The target is the bacterial divalent-cation tolerance protein CutA: MEEGGNVTVLFTTVPDQETAVKIGEALVTESLAACCTIIPNVQSIYKWEGEVQHEAELLLMIKTTQVGYSELHDRLIELHPYGLPELLALPVPYGSEPYLEWIRESIR

The starting antibody Fv, numbered sequentially along each chain, is: VH: EVKLLESGGGLVKPGGSLKLSCTASGIAFSRYTMSWVRQIPEKRLEWVASINDDSNTYYPDSVAGRFTISRDNVRNILYLQMSSLRSEDTALYYCARAVWFDYWGQGTLVTVSS VL: DIVMTQAAFSNPVTLGTSASISCRSTKSGSNPRVPPVLYWYLQKPGQSPQLLIYQNTLRASGVPNRFSSSGSGTDFTLRISRVEAEDVGVYYCAQRLENLYTFGGGTKLEIK

Backbone model:
């Protein structure tokens, strides 16, 4: 039971593969994330000005820590083509402790 | 300490050209979008150019086709080449780090006058 | 195109009381995936502008919590509680839409 409390998974959506790769590479290279997983072929459905919208996008799943969130948030906003992108954080209450420790060790 | 230092301003006649420079230190310059923002003598601020880390450039209509932003990531220098200058371009030109403009230089004055 | 409107002067305030500065935009954005983003700057006399608020409501590093921003869509307010002498200057709002930026005309904060 472990130390899932300081590991977090973040989700953001991006418009295309090139953007997903650019952001994922920057976050991992700069040690802001341990891993970024690109999930292609998603559709976002939402209401805007009274009308239901459909957008084809990709989902970027980012593995990091609560302590690193603030710096990652700001860096993501700098890189993201949307001015106010989605960024949702989910805590990881437990998991494989060696894997959780690897995430913590990968973050600066 | 982040430091942005502009240079190259001066007096120029309408229709003339001028090239501004901004030397950056204390940041990993090549990672960031950099911008020029000018302050017109009535204290109004106006964004005039940005260049991102992939060297894509963006301009408002007021300067499009007349101004060119560029960067030298080896020497950490941001440039603004201005041509076909008009009296309306008279301003103090700041170098700033986008996307929030969280760091600004002190500005270099460009005066366009007959 | 975005036009950002601010009154040129705030109502004069007494030190230690609250001030509010309003900003209005002509555009709320074309869809929620690319909404415009609001920023606030303070330019003290003789200085370059400094960032106060980014991403609509987040305070920049070193900015005290007596500064706050609220609003959405086209109407925004910067609130300053317990105004200090060091708060004198011109406050600019700015909006980013995609890769384009527009500044308001600035509001001068006056102390009685």
């Amino acid at each position: 039971m472990e130390e899932g409390g300081n590991v977090t998974v973040l989700f953001t959506t991006v418009p295309d593969q090139e953007t997903a790769v650019k952001i994922g590479e920057a976050l991992v290279t700069e040690s802001l994330a341990a891993c970024c997983t690109i999930i292609p072929n998603v559709q976002s459905i939402y209401k805007w000005e009274g009308e239901v919208q459909h957008e084809a996008e990709l989902l970027l799943m980012i593995k990091t820590t609560q302590v690193g969130y603030s710096e990652l948030h700001d860096r993501l906003i700098e890189l993201h083509p949307y001015g106010l992108p989605e960024l949702l954080a989910l805590p990881v209450p437990y998991g494989s402790e060696p894997y959780l420790e690897w995430i913590r060790e990968s973050i600066r | 300490e982040v430091k942005l230092l502009e240079s190259g301003g001066g007096l120029v006649k309408p229709g003339g050209s001028l090239k501004l420079s901004c030397t950056a230190s204390g940041i990993a310059f090549s990672r960031y979008t950099m911008s020029w923002v000018r302050q017109i003598p009535e204290k109004r601020l106006e964004w005039v150019a940005s260049i991102n880390d992939d060297s894509n450039t963006y301009y408002p209509d007021s300067v499009a086709g007349r101004f060119t932003i560029s960067r030298d990531n080896v020497r950490n220098i941001l440039y603004l080449q201005m041509s076909s200058l008009r009296s309306e371009d008279t301003a103090l030109y700041y170098c700033a780090r986008a996307v929030w403009f969280d760091y600004w230089g002190q500005g270099t004055l460009v005066t366009v006058s007959s | 195109d975005i036009v950002m409107t601010q009154a040129a002067f705030s109502n004069p305030v007494t030190l230690g009381t609250s001030a509010s500065i309003s900003c209005r935009s002509t555009k709320s954005g074309s869809n929620p995936r690319v909404p415009p983003v609001l920023y606030w700057y303070l330019q003290k006399p003789g200085q370059s502008p400094q960032l106060l608020i980014y991403q609509n409501t987040l305070r920049a590093s070193g900015v005290p919590n007596r500064f706050s921003s609220s609003g959405s869509g086209t109407d925004f307010t910067l609130r300053i509680s317990r105004v200090e002498a060091e708060d004198v200057g011109v406050y600019y709002c700015a909006q980013r839409l995609e890769n384009l930026y527009t500044f308001g005309g600035g509001t001068k904060l006056e102390i009685k």

Each effect reflects how a modelled interface is rated, so structures and outcomes alike are computed, not measured.

## Candidate 1

With VL N31I/Q55M, computed binding goes down sharply. In the parent sequence (the best design so far), VL N31 in CDR-L1 grazes target Y46 and W48, while VL Q55 in CDR-L2 rests against target I77 and hydrogen-bonds to the G83 backbone. Methionine cannot donate that bond, but this candidate yields no reliable bound structure, so the cause stays open.

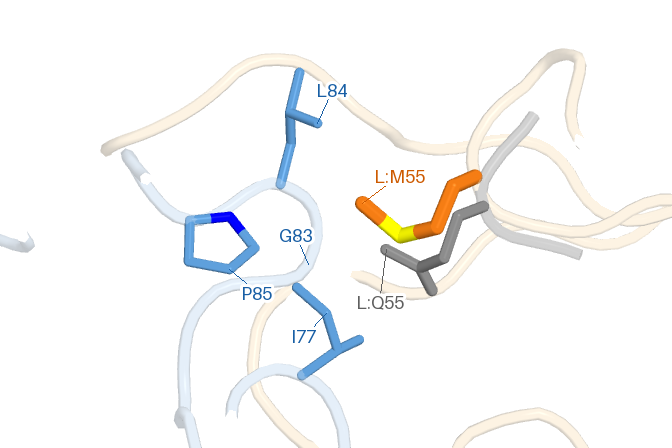
VL Q55M, with the old side chain gray, the new one orange, and target I77, G83, L84 and P85 blue. Dashes in these pictures mark polar contacts in a single prediction; the text counts only contacts that most of the models share.

## Candidate 2

Pairing VH R31K with VL N31Y is predicted to be very damaging. VH R31 in CDR-H1 lies against target E30 and forms a salt bridge with it. Lysine keeps the charge but lacks arginine's flat, branched tip, and tyrosine adds bulk near target Y46 and W48. The modelled complex is too uncertain to show which matters.

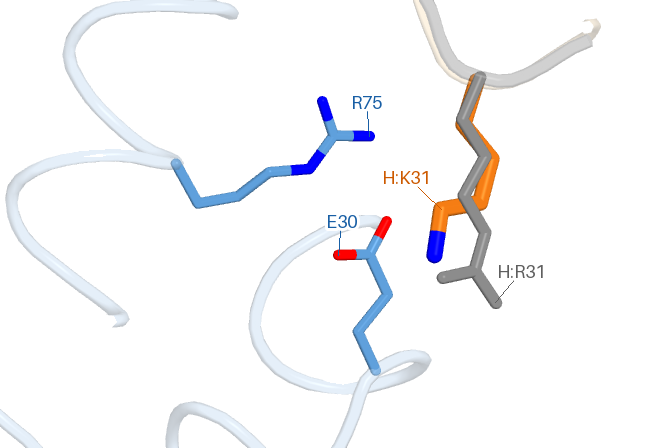
VH R31K beside target E30 and R75.

## Candidate 3

VL G29R/P32H, both in CDR-L1, leaves computed binding about level. VL H32 keeps proline's contacts with target Y46 and W48, adds a hydrogen bond to Y46 and reaches Q53 and E55. VL R29 finds no lasting partner, where glycine brushed target W48. The extra contacts bring no net gain, and the parent sequence stays.

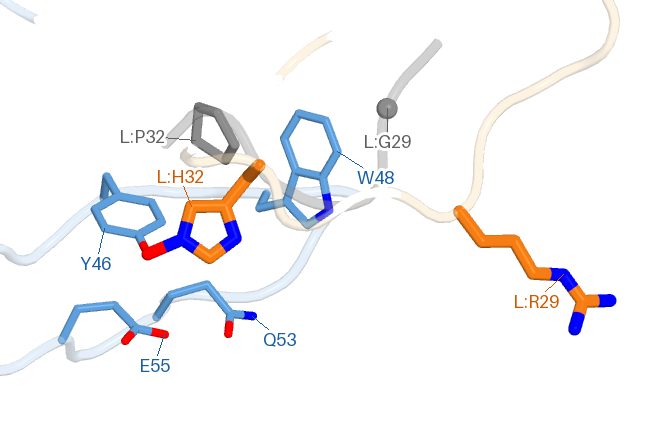
VL G29R/P32H with target Y46, W48, Q53 and E55.

## Candidate 4

VH Y32D/D53H sends computed binding far down. In the parent sequence, VH Y32 in CDR-H1 leans on target E78, and VH D53 in CDR-H2 forms a salt bridge with target K22. No dependable structure emerges, but placing an acid near a glutamate while removing a charge pair is plausibly costly.

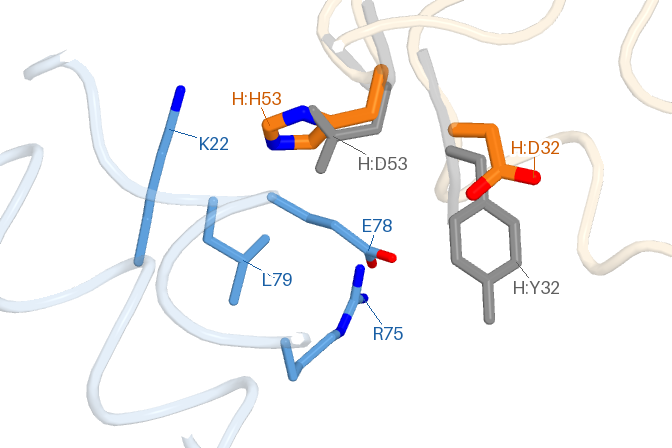
VH Y32D/D53H near target K22, R75, E78 and L79.

## Candidate 5

VL P32L/L58N is predicted to be severely damaging. VL P32 originally sits against target Y46 and W48, while VL L58 in CDR-L2 only skims target H73. The altered Fv cannot be placed with confidence, so its contacts offer no explanation.

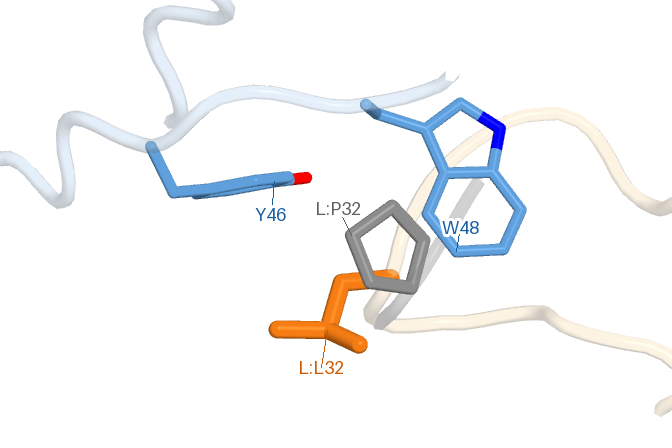
VL P32L beside target Y46 and W48.

## Candidate 6

VL S30L/P32L is predicted to be tolerated, with no gain to carry forward. VL L30 keeps serine's hydrogen bond to target W48, which uses the binder's backbone. VL L32 contacts target Y46 but loses W48. Since P32L is accepted here, suspicion in candidate 5 shifts toward VL L58N, though neither swap is tested alone.

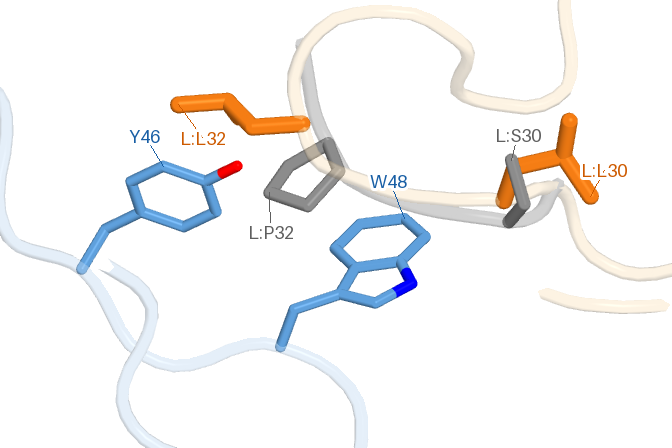
VL S30L/P32L with target Y46 and W48.

## Candidate 7

With VL N31S/N56W, computed binding goes up sharply, and both swaps enter the parent sequence. VL S31 grazes target Y46 and W48 much as asparagine did. In CDR-L2, VL W56 settles against target L84, which asparagine hardly reached, and the VL R33 backbone gains hydrogen bonds to the backbone of target G83 and L84. A broad ring covering a leucine is an appealing explanation, but serine may also help by reshaping CDR-L1.

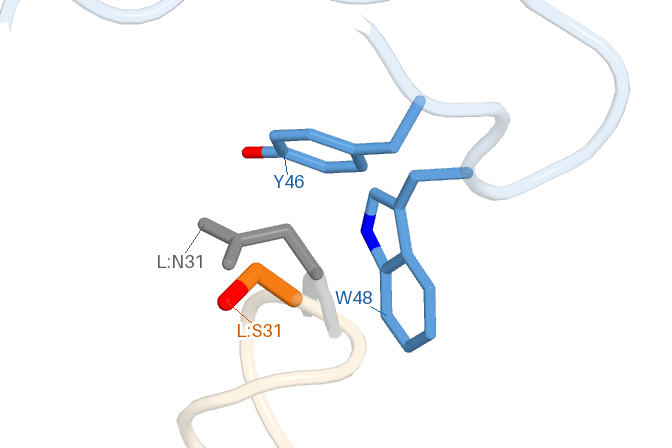
VL N31S next to target Y46 and W48.

## Candidate 8

VL P32R/P35V, in CDR-L1, is predicted to be advantageous and becomes the parent sequence. VL R32 retains the contacts with target Y46 and W48, adds L84, and forms salt bridges with E55 and E57. Its backbone also bonds to that of target G83 and L84. Arginine seems suited to this patch, with a long stem for the rings and a positive tip for the acids. VL V35 trades proline's contact with target L84 for W48 and G83, and may share the credit.

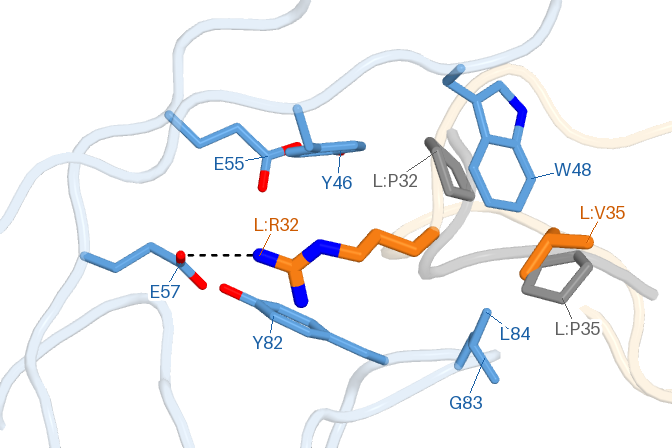
VL P32R/P35V among target Y46, W48, E55, E57, G83 and L84.

## Candidate 9

Combining VH R31L/D53N with VL R32I/W56E drives computed binding steeply down. VL I32 still meets target Y46 and W48 but loses the salt bridges and backbone bonds, while VL E56 keeps target L84 and releases G83. VH N53 gives up the salt bridge to target K22, and VH L31 still lies against target E30. Lost charge pairs probably contribute, though no single swap can be blamed.

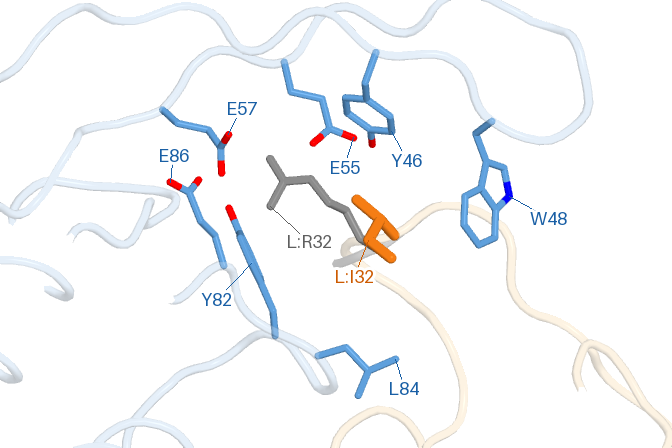
VL R32I with target Y46, W48, E55 and E57.

## Candidate 10

VH A98F with VL Y54S is predicted to be highly damaging. The framework residue VL Y54 both presses against target D74 and hydrogen-bonds to it, whereas the short serine does neither. VH F98 in CDR-H3, like alanine, scarcely meets target E78. The missing tyrosine is the visible loss, but phenylalanine's bulk could also strain the loop.

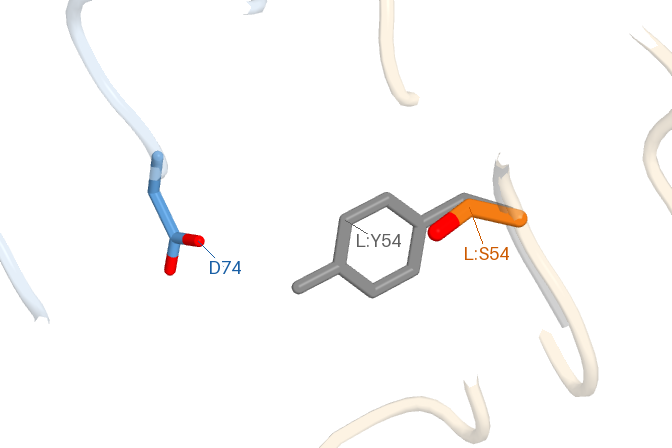
VL Y54S beside target D74.

## Candidate 11

After VH A98S and VL S28H, computed binding is essentially unchanged, so the parent sequence stands. Both swaps turn a marginal contact into a hydrogen bond: VH S98 to target E78, and VL H28 in CDR-L1 to target E49. Such bonds may do little more than replace those that surface acids make with water.

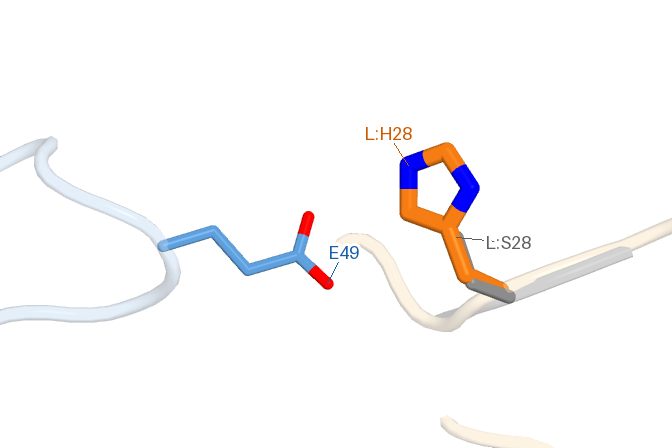
VL S28H next to target E49.

## Candidate 12

VL G29P/R32F brings computed binding down. VL F32 preserves the packing against target Y46, W48 and L84 and the backbone bonds, but cannot pair with the charges of E55 and E57. VL P29 loses glycine's backbone hydrogen bond to target W48. Either loss could account for the decline.

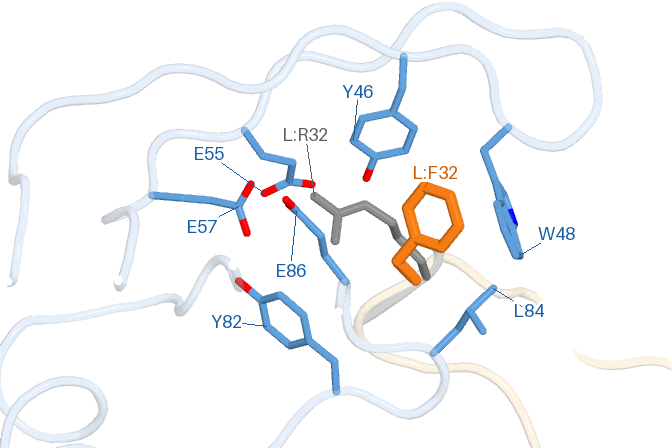
VL R32F among target Y46, W48, E55, E57 and L84.

## Candidate 13

VH W100Y with VL S31N/R32P/W56N is predicted to be strongly damaging. The VL swaps restore starting residues, removing the salt bridges of VL R32 and the cover that VL W56 gives target G83 and L84. In CDR-H3, VH W100 rests on target D74 and I77, while tyrosine contacts I77 and E78 and bonds to the D74 backbone. Undoing earlier gains is the likelier cause, though the tyrosine's own effect is unknown.

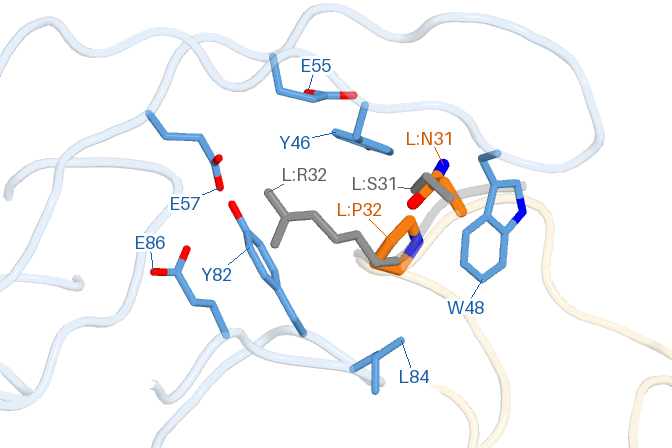
VL S31N/R32P with target Y46, W48, E55 and E57.

## Candidate 14

With VH V99D and VL G29K, computed binding goes down. VH V99 in CDR-H3 lies against target E78. Aspartate keeps that contact and makes a backbone hydrogen bond, but brings two negative charges together. VL K29 loses the backbone bond to target W48, and VL R32 its salt bridge to target E55. Repulsion and a disturbed CDR-L1 are both plausible causes.

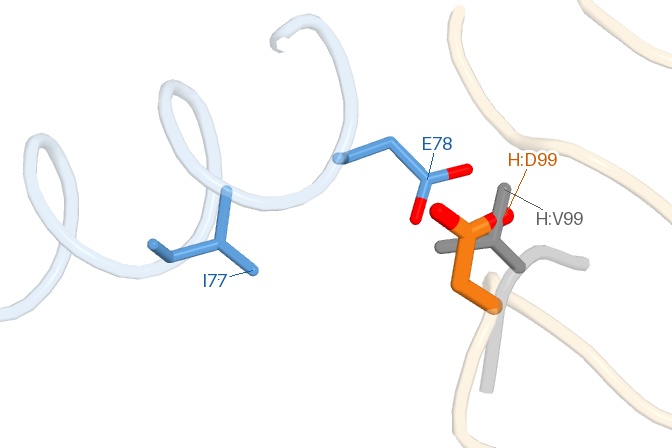
VH V99D beside target I77 and E78.

## Candidate 15

VH R31F/Y32G plus VL S30T/V37L takes computed binding a long way down. VH G32 has no side chain to replace tyrosine against target E78, and VH F31 touches target E30 without a complementary charge. VH D53 also switches its salt bridge from target K22 to R75, ending up near the acidic E30. Both VL positions keep their contacts, which points tentatively to the VH swaps.

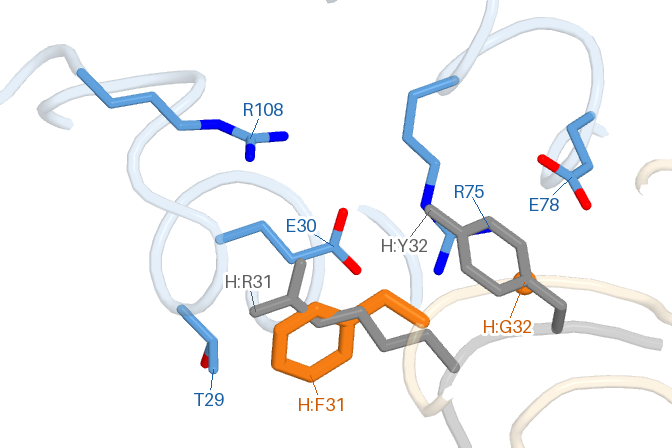
VH R31F/Y32G near target E30, R75 and E78.

## Candidate 16

VH A98S/W100M/F101M with VL S28H is predicted to be advantageous, and all four swaps are kept. VH S98 and VL H28 again hydrogen-bond to target E78 and E49, and the VH T33 backbone gains a bond to target E78. VH M100 holds target I77 but lets go of D74, while VH position 101 has no lasting target contact before or after. Because the serine and histidine were neutral in candidate 11, the gain seems to need one or both methionines, perhaps because they let CDR-H3 settle differently.

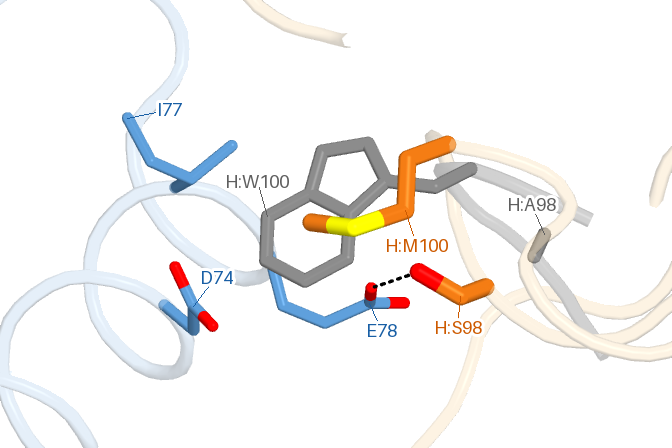
VH A98S/W100M with target D74, I77 and E78.

## The resulting design

Candidate 16 is the best overall, with computed binding far above the start. It carries VH A98S/W100M/F101M and VL S28H/N31S/P32R/P35V/N56W.

Its sequence is: VH: EVKLLESGGGLVKPGGSLKLSCTASGIAFSRYTMSWVRQIPEKRLEWVASINDDSNTYYPDSVAGRFTISRDNVRNILYLQMSSLRSEDTALYYCARSVMMDYWGQGTLVTVSS VL: DIVMTQAAFSNPVTLGTSASISCRSTKHGSSRRVVPVLYWYLQKPGQSPQLLIYQWTLRASGVPNRFSSSGSGTDFTLRISRVEAEDVGVYYCAQRLENLYTFGGGTKLEIK

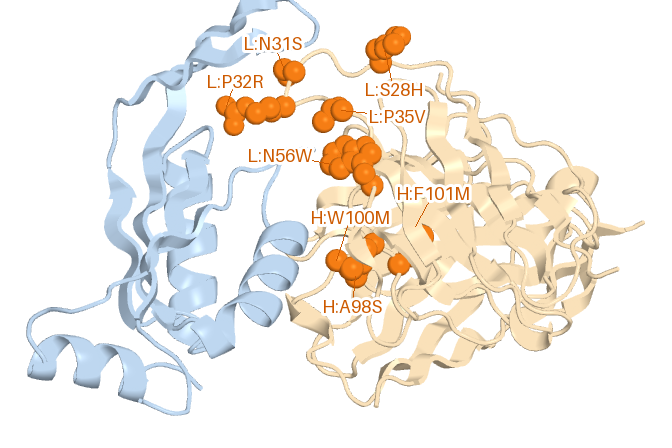
The final complex, with the target pale blue, the binder pale orange and the side chains that differ from the start as orange spheres.

## What CutA wants from a binder

The predictions favor a VL that combines nonpolar packing with positive charge. Arginine at VL 32 spans target Y46, W48 and L84 and reaches the acids E55 and E57, while VL R33, never swapped, engages target E55 and Y82. A large aromatic at VL 56 and valine at VL 35 cover the region around target G83, accompanied by a small serine at VL 31. These gains come from paired swaps, so individual shares remain uncertain.

Along the target helix bearing D74, I77 and E78, the favored arrangement is tyrosine at VL 54 and VH 32, a small residue at VH 98, valine at VH 99 and flexible methionines at VH 100 and 101. Nearby, VH R31 and D53 supply opposite charges for target E30 and K22.

Computed binding suffers in candidates that put acids near target E78, remove charge pairs or shrink the contacting tyrosines. Glycine is the safest choice at VL 29, since every replacement loses touch with target W48. An added hydrogen bond alone is no assurance of a predicted gain.